Biochemist: The target is a phage transcriptional regulator from Bifidobacterium.

Target sequence: MREPMNVTATAERSGGWWAVEVPEIPGLFTQARRLDQIDAMVRDAAGMLGREVGTVTVEPRLSEQDERMLAELLDARRQASEAQSHASSLTRATVDALRAQGMTVRDVADIIGVTPQRVSTIANA

Starting minibinder: MSNLERYGEFLASMEAPKEAQRDFYFRAMDRLIEIIKEAPKEERKRVIKRVLEAMKKNPYASERAKKALEEALKEA

Predicted complex (target, then binder):
Amino acid sequence: MREPMNVTATAERSGGWWAVEVPEIPGLFTQARRLDQIDAMVRDAAGMLGREVGTVTVEPRLSEQDERMLAELLDARRQASEAQSHASSLTRATVDALRAQGMTVRDVADIIGVTPQRVSTIANA
Amino acid sequence: MSNLERYGEFLASMEAPKEAQRDFYFRAMDRLIEIIKEAPKEERKRVIKRVLEAMKKNPYASERAKKALEEALKEA
């Protein structure tokens, strides 16, 4: 049994279509209306060329301007995720420190601005 | 019908916008012609004729690609 080949489907937006090439299989060209259709279109074209494919990794090719917009968005999302993780760590540390001083769950909740249930959940995690 | 005939008809039938995908279409058709030339001689004429028939039905078909296939048919 021949092992399937993992391939890359590069897709360029063009006139309401995605024009698709597969560099690993020279001569494989196809198109799709939506990105989620590319996997099936690549498998069909590969089958016509006598090739079996494993995973199909879809790589949309955007303009430089759109790539910059996307990079800025993803960077902003990454920073927000990191800030959320940091706040969660500080919240846990603060709950632990105030509880160690003998403050009640209700007082800690009042101080940090969350419900007593939230403080209890954090303390029991 | 052979896999090469099916693939050729598929490529010839693609509905791509003329200006935005002309380079892509030309590259696809040029590559198809290369593949056809490597096929068994008896299959070449059959494949080329089927691809040309598909192009007649496609309003986006390239005159450049059609001419290249007609030249290839003469040599087949």

Structural biologist: All the structures and effects on binding here are computed, and none has been tested experimentally.

Biochemist: How would Y7L change the binder's engagement with the target?

Structural biologist: It weakens predicted engagement, so the start remains the running best. Leucine takes away an aromatic ring and a hydroxyl in the binder's first helix. Neither version is placed reliably on the target, so contacts cannot explain the loss.

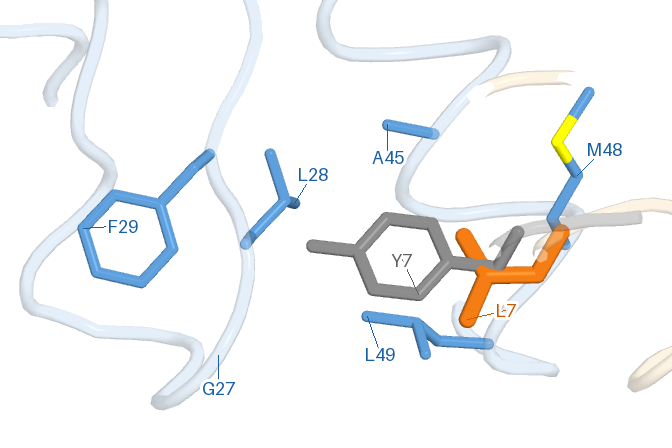
Y7L, with the old side chain in gray, the new one in orange, and target residues including Gly27, Phe29 and Met48 in blue. Each close-up shows one of several predicted models, with close polar atoms joined by dashes; the text counts only contacts that most of the models share.

Biochemist: True or false: compared with the running best, A20I changes binding very little.

Structural biologist: True, as modelled, and Ala20 stays. Isoleucine adds branched, hydrophobic bulk to the binder's second helix, but the binding arrangement is uncertain with either residue.

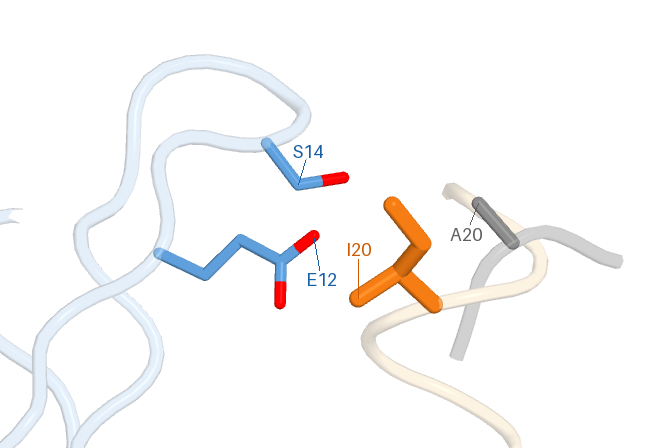
A20I near target Glu12 and Ser14, with the old binder laid onto the new pose.

Biochemist: How would you rate L11A as a modification?

Structural biologist: Most likely harmful to predicted binding, so Leu11 stays. Alanine trims a hydrophobic side chain in the first helix to a methyl group. Without a dependable complex, I cannot tie that to a lost contact.

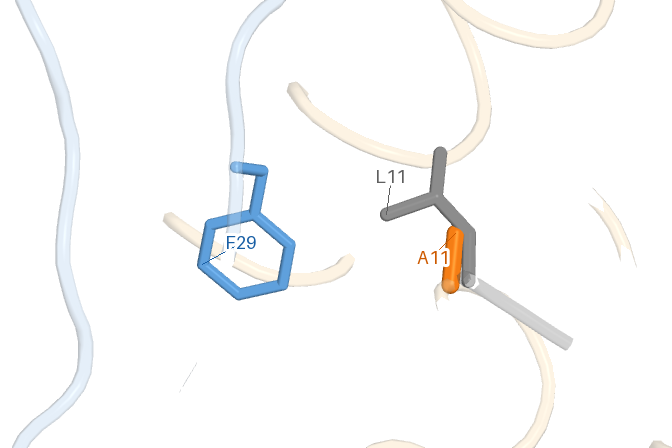
L11A beside target Phe29.

Biochemist: Predict the effect of N3I on complex formation.

Structural biologist: Complex formation is predicted to be disfavoured, and the substitution is dropped. A polar amide early in the first helix becomes a branched hydrocarbon, but where either would meet the target is unresolved.

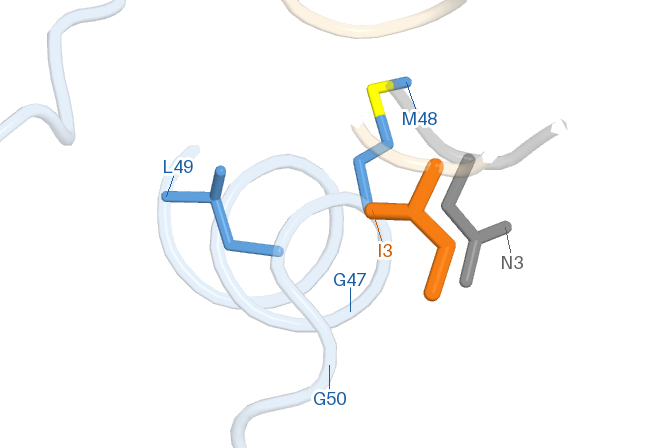
N3I with target Gly47, Met48, Leu49 and Gly50.

Biochemist: Does Y7H reduce the binder's affinity?

Structural biologist: Yes, it reduces predicted affinity, so the binder keeps Tyr7. Histidine retains a ring and can form hydrogen bonds, but is smaller and more polar. Tyrosine's size or reach may matter, though neither model is reliable enough to show that.

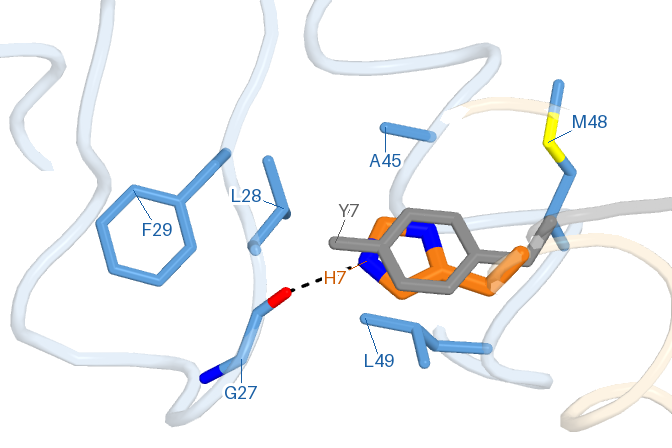
Y7H with target residues including Gly27, Phe29, Ala45 and Met48.

Biochemist: Tag the N3M variant as better, worse or a tie.

Structural biologist: Worse, by prediction, leaving the start as the running best. Flexible methionine, like isoleucine, makes binder position 3 hydrophobic without benefit. The placement is still too uncertain to supply a reason.

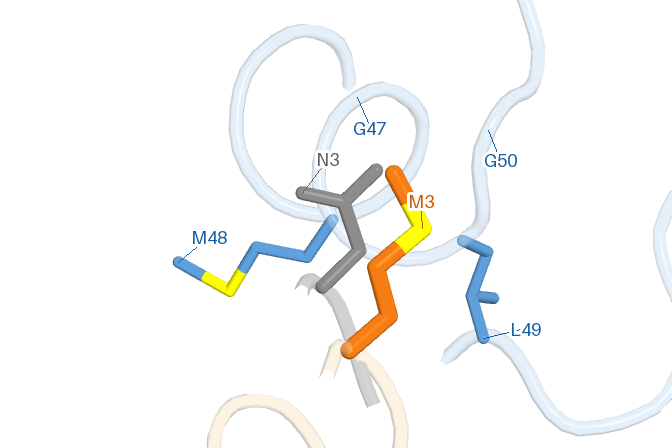
N3M with target Gly47, Met48, Leu49 and Gly50.

Biochemist: How would F10R change engagement?

Structural biologist: It greatly strengthens predicted engagement and gives a new running best. With Phe10 in its first helix, the binder has no reliable placement. With Arg10 it takes up a defined position, and the arginine forms a salt bridge with target Asp44 while resting against target Met48. Arginine probably suits this spot because it offers both a positive tip for the carboxylate and a hydrocarbon stem for the methionine.

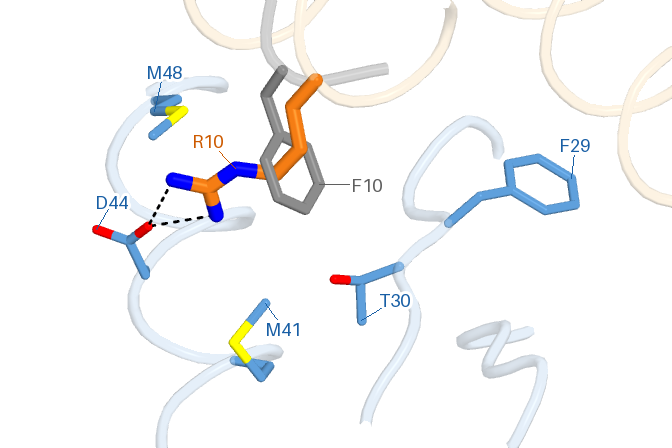
F10R with target Phe29, Thr30, Met41, Asp44 and Met48.

Biochemist: True or false: against that running best, R10V changes binding very little.

Structural biologist: False; predicted binding deteriorates, and Arg10 stays. Short, uncharged valine loses the salt bridge to target Asp44 and only grazes target Thr30 and Met48. Binder Ile35 also loses contact with target Gly27. Since phenylalanine and valine both trail arginine, hydrophobicity alone seems insufficient here.

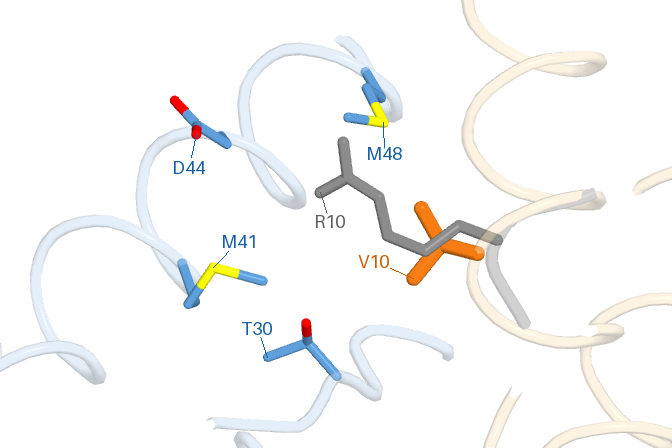
R10V with target Thr30, Met41, Asp44 and Met48.

Biochemist: Rate Y7W for its effect on binding.

Structural biologist: Very harmful, according to the prediction, so it is dropped. In the running best, binder Tyr7 hydrogen-bonds to the backbone of target Gly27 and Phe29 and nestles against target Ala45, Met48 and Leu49. With tryptophan, the binder no longer has a dependable placement. The larger ring system lacks the hydroxyl and probably cannot reproduce that combination of fit and hydrogen bonding.

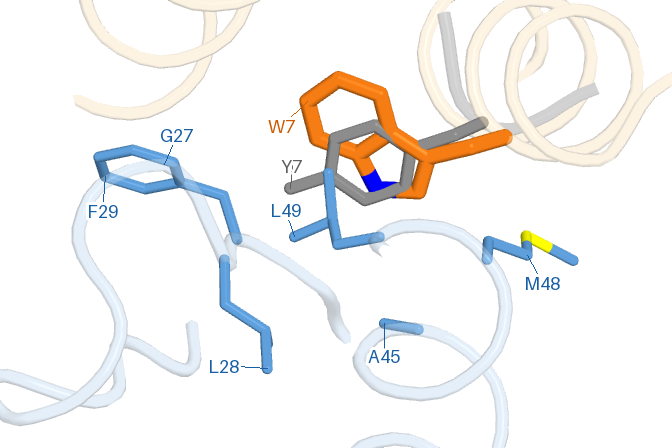
Y7W with target residues including Gly27, Phe29, Ala45, Met48 and Leu49.

Biochemist: What do you predict for complex formation with R27N?

Structural biologist: It is predicted to be about the same, and the running best keeps Arg27. This second-helix arginine forms a salt bridge with target Glu21, whereas asparagine merely brushes target Phe29. The bridge apparently adds little, perhaps because pairing the charges barely repays their lost interactions with water.

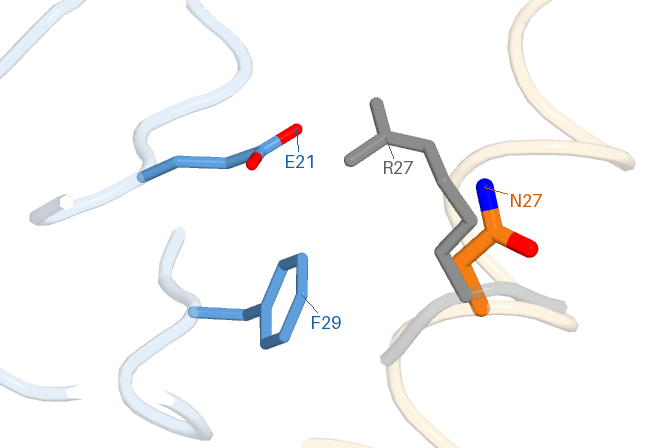
R27N with target Glu21 and Phe29.

Biochemist: Does R31A reduce affinity for the target?

Structural biologist: No, it raises predicted affinity, and Ala31 joins the running best. In the second helix, Arg31 lies against target Pro26, Gly27 and Phe29, while alanine keeps only the Phe29 contact. Fewer contacts can be an advantage: a methyl group may sit more comfortably by that ring than a long, charged side chain with no acidic partner on the target.

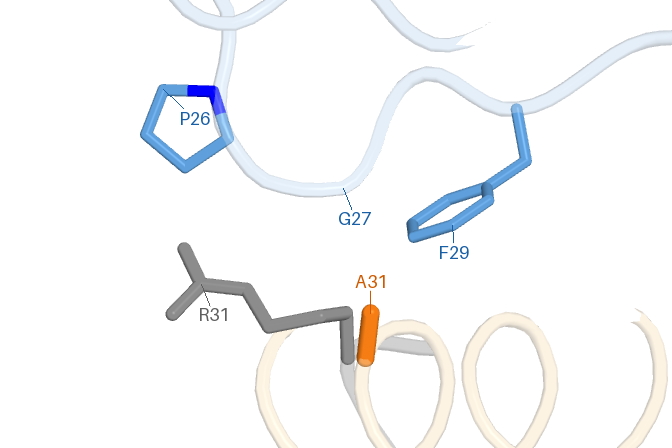
R31A with target Pro26, Gly27 and Phe29.

Biochemist: Is the K18D variant better, worse or a tie?

Structural biologist: Better, as computed, and it becomes the running best. Lys18, in the loop between the binder's first two helices, simply touches target Gly15. Aspartate hydrogen-bonds to that glycine's backbone and to target Ser14, which it also lies against. Elsewhere, binder Pro17 gains contact with target Trp17, binder Gln21 bonds to that tryptophan's backbone, and binder Phe24 meets target Thr30. The short hydrogen-bond acceptor may help seat this whole region.

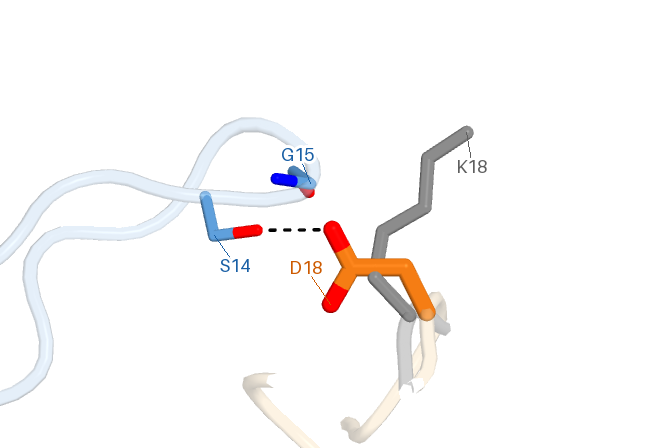
K18D with target Ser14 and Gly15.

Biochemist: How would A28Y alter engagement with the target?

Structural biologist: It weakens modelled engagement, so Ala28 stays in the second helix. Both side chains contact target Phe29. With tyrosine, binder Met14 gains contact with target Thr30, but binder Phe24 loses target Glu21 and Thr30. The extra bulk plausibly disturbs packing one helical turn away.

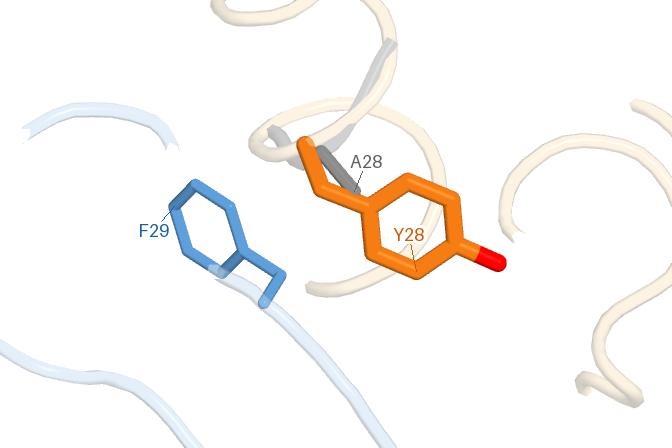
A28Y beside target Phe29.

Biochemist: True or false: P17K makes little difference to binding.

Structural biologist: False; binding is expected to deteriorate, and Pro17 is retained. The binder's loop proline rests against target Gly15 and Trp17, while lysine finds no lasting partner. Binder Glu15 loses its backbone hydrogen bond to target Gln31 and its salt bridge to target Arg33, and binder Asp18 loses its packing against target Ser14, although binder Ile35 gains target Leu49. Proline's rigidity may keep its neighbours aligned with their partners.

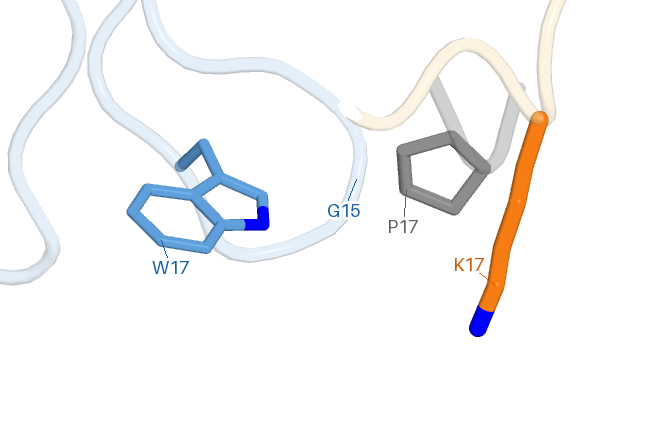
P17K with target Gly15 and Trp17.

Biochemist: How do you rate M14R?

Structural biologist: Harmful, most likely, on the computed evidence, so Met14 stays. This loop methionine leans on target Gln31. Arginine keeps that contact and adds both packing and a hydrogen bond to the backbone at target Thr30, but binder Phe24 loses its own contact with that threonine. The two may compete for space, making the new bond a poor trade.

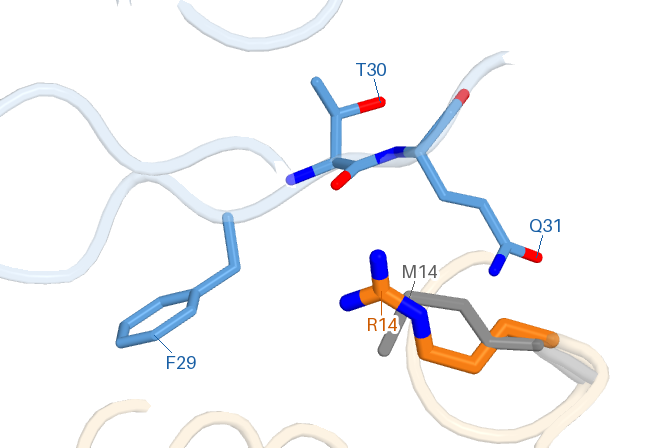
M14R with target Phe29, Thr30 and Gln31.

Biochemist: Predict how N3H affects complex formation.

Structural biologist: It is predicted to leave complex formation essentially unaffected, and the binder keeps Asn3. Asparagine and histidine both lie against target Met48, so these two polar side chains appear to do much the same job.

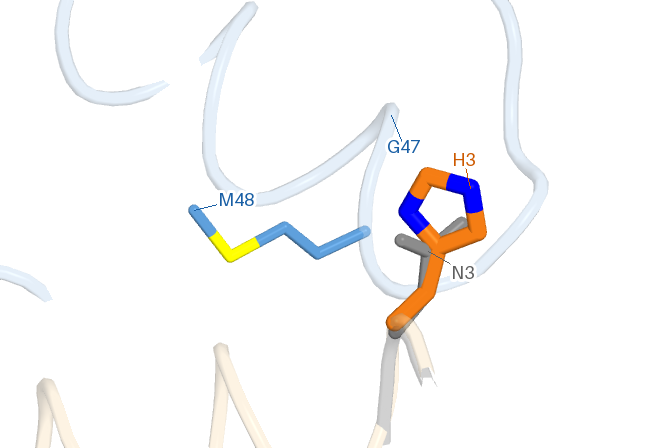
N3H with target Gly47 and Met48.

Biochemist: Does D18V lower the binder's affinity?

Structural biologist: Yes, it lowers computed affinity, so Asp18 stays. Valine still touches target Ser14 and Gly15, but its side chain cannot make aspartate's hydrogen bonds, and binder Phe24 loses contact with target Thr30. This target patch seems to reward a hydrogen-bond acceptor over mere contact.

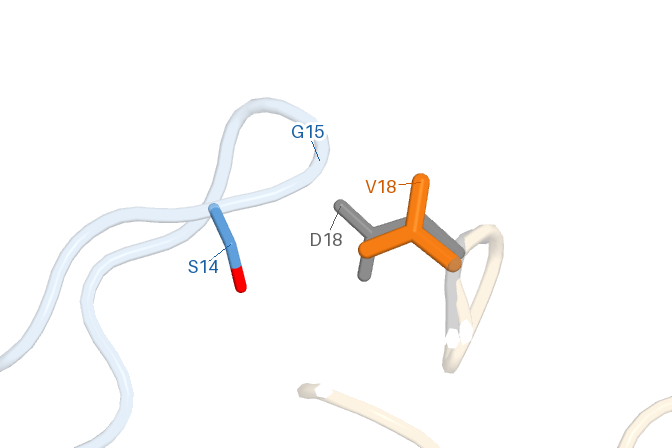
D18V with target Ser14 and Gly15.

Biochemist: Tag L11A, made on the current running best, as better, worse or a tie.

Structural biologist: A predicted tie, so Leu11 stays. Leucine contacts target Phe29, whereas alanine has no consistent partner, and binder Met14 gains a contact with target Thr30 that may compensate. The same substitution is unfavourable at the earlier step, so its effect appears to depend on the rest of the binder.

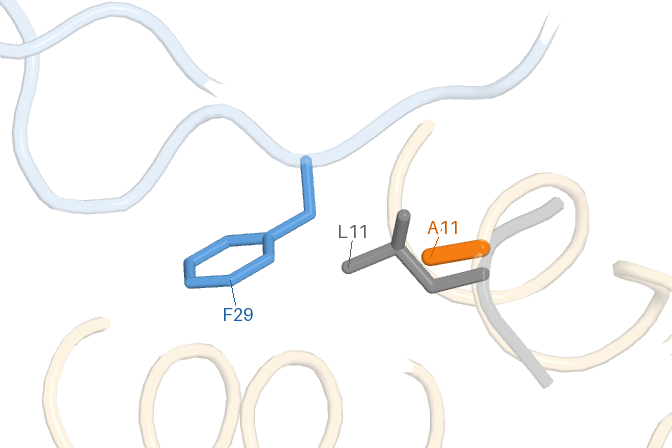
L11A beside target Phe29.

Biochemist: Which design ranks highest overall?

Structural biologist: The one carrying F10R+K18D+R31A. It has a confidently modelled interface and is predicted to bind far better than the start.

Its sequence: MSNLERYGERLASMEAPDEAQRDFYFRAMDALIEIIKEAPKEERKRVIKRVLEAMKKNPYASERAKKALEEALKEA

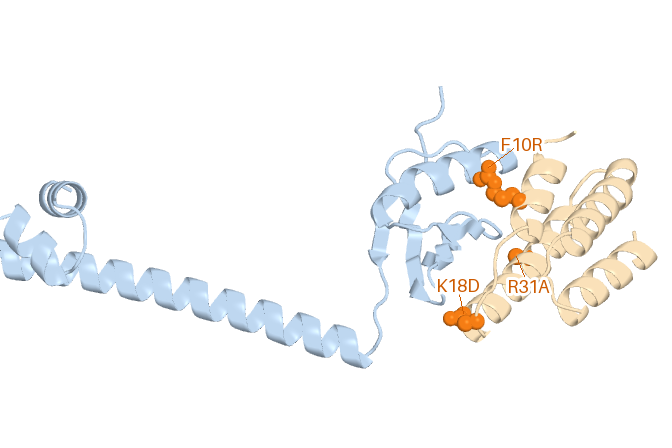
The whole final complex, with the target in pale blue, the binder in pale orange, and the side chains changed by F10R+K18D+R31A as orange spheres.

Biochemist: What does this target want from a binder?

Structural biologist: In the binder's first helix, the predictions favour tyrosine at position 7, bonding to the backbone of target Gly27 and Phe29 while covering target Ala45, Met48 and Leu49. They also favour arginine at position 10, opposite target Asp44.

In the binder's loop, they favour Met14 against target Gln31, rigid Pro17 against target Trp17, and a short acceptor, Asp18, for target Ser14 and Gly15. Along the second helix, small residues at positions 28 and 31 suit target Phe29. Binder Glu15 and Gln21 add polar contacts, and binder Phe24 spreads across the target's strands, though no step tests those positions directly.

Binder positions 11 and 27 look more tolerant once the interface is established, and position 3 accepts histidine, although isoleucine and methionine there set the starting design back. The predictions argue against leucine, histidine or tryptophan at 7, hydrophobic replacements at 10 or 18, bulk at 28, and long, positively charged side chains at 14, 17, 18 or 31.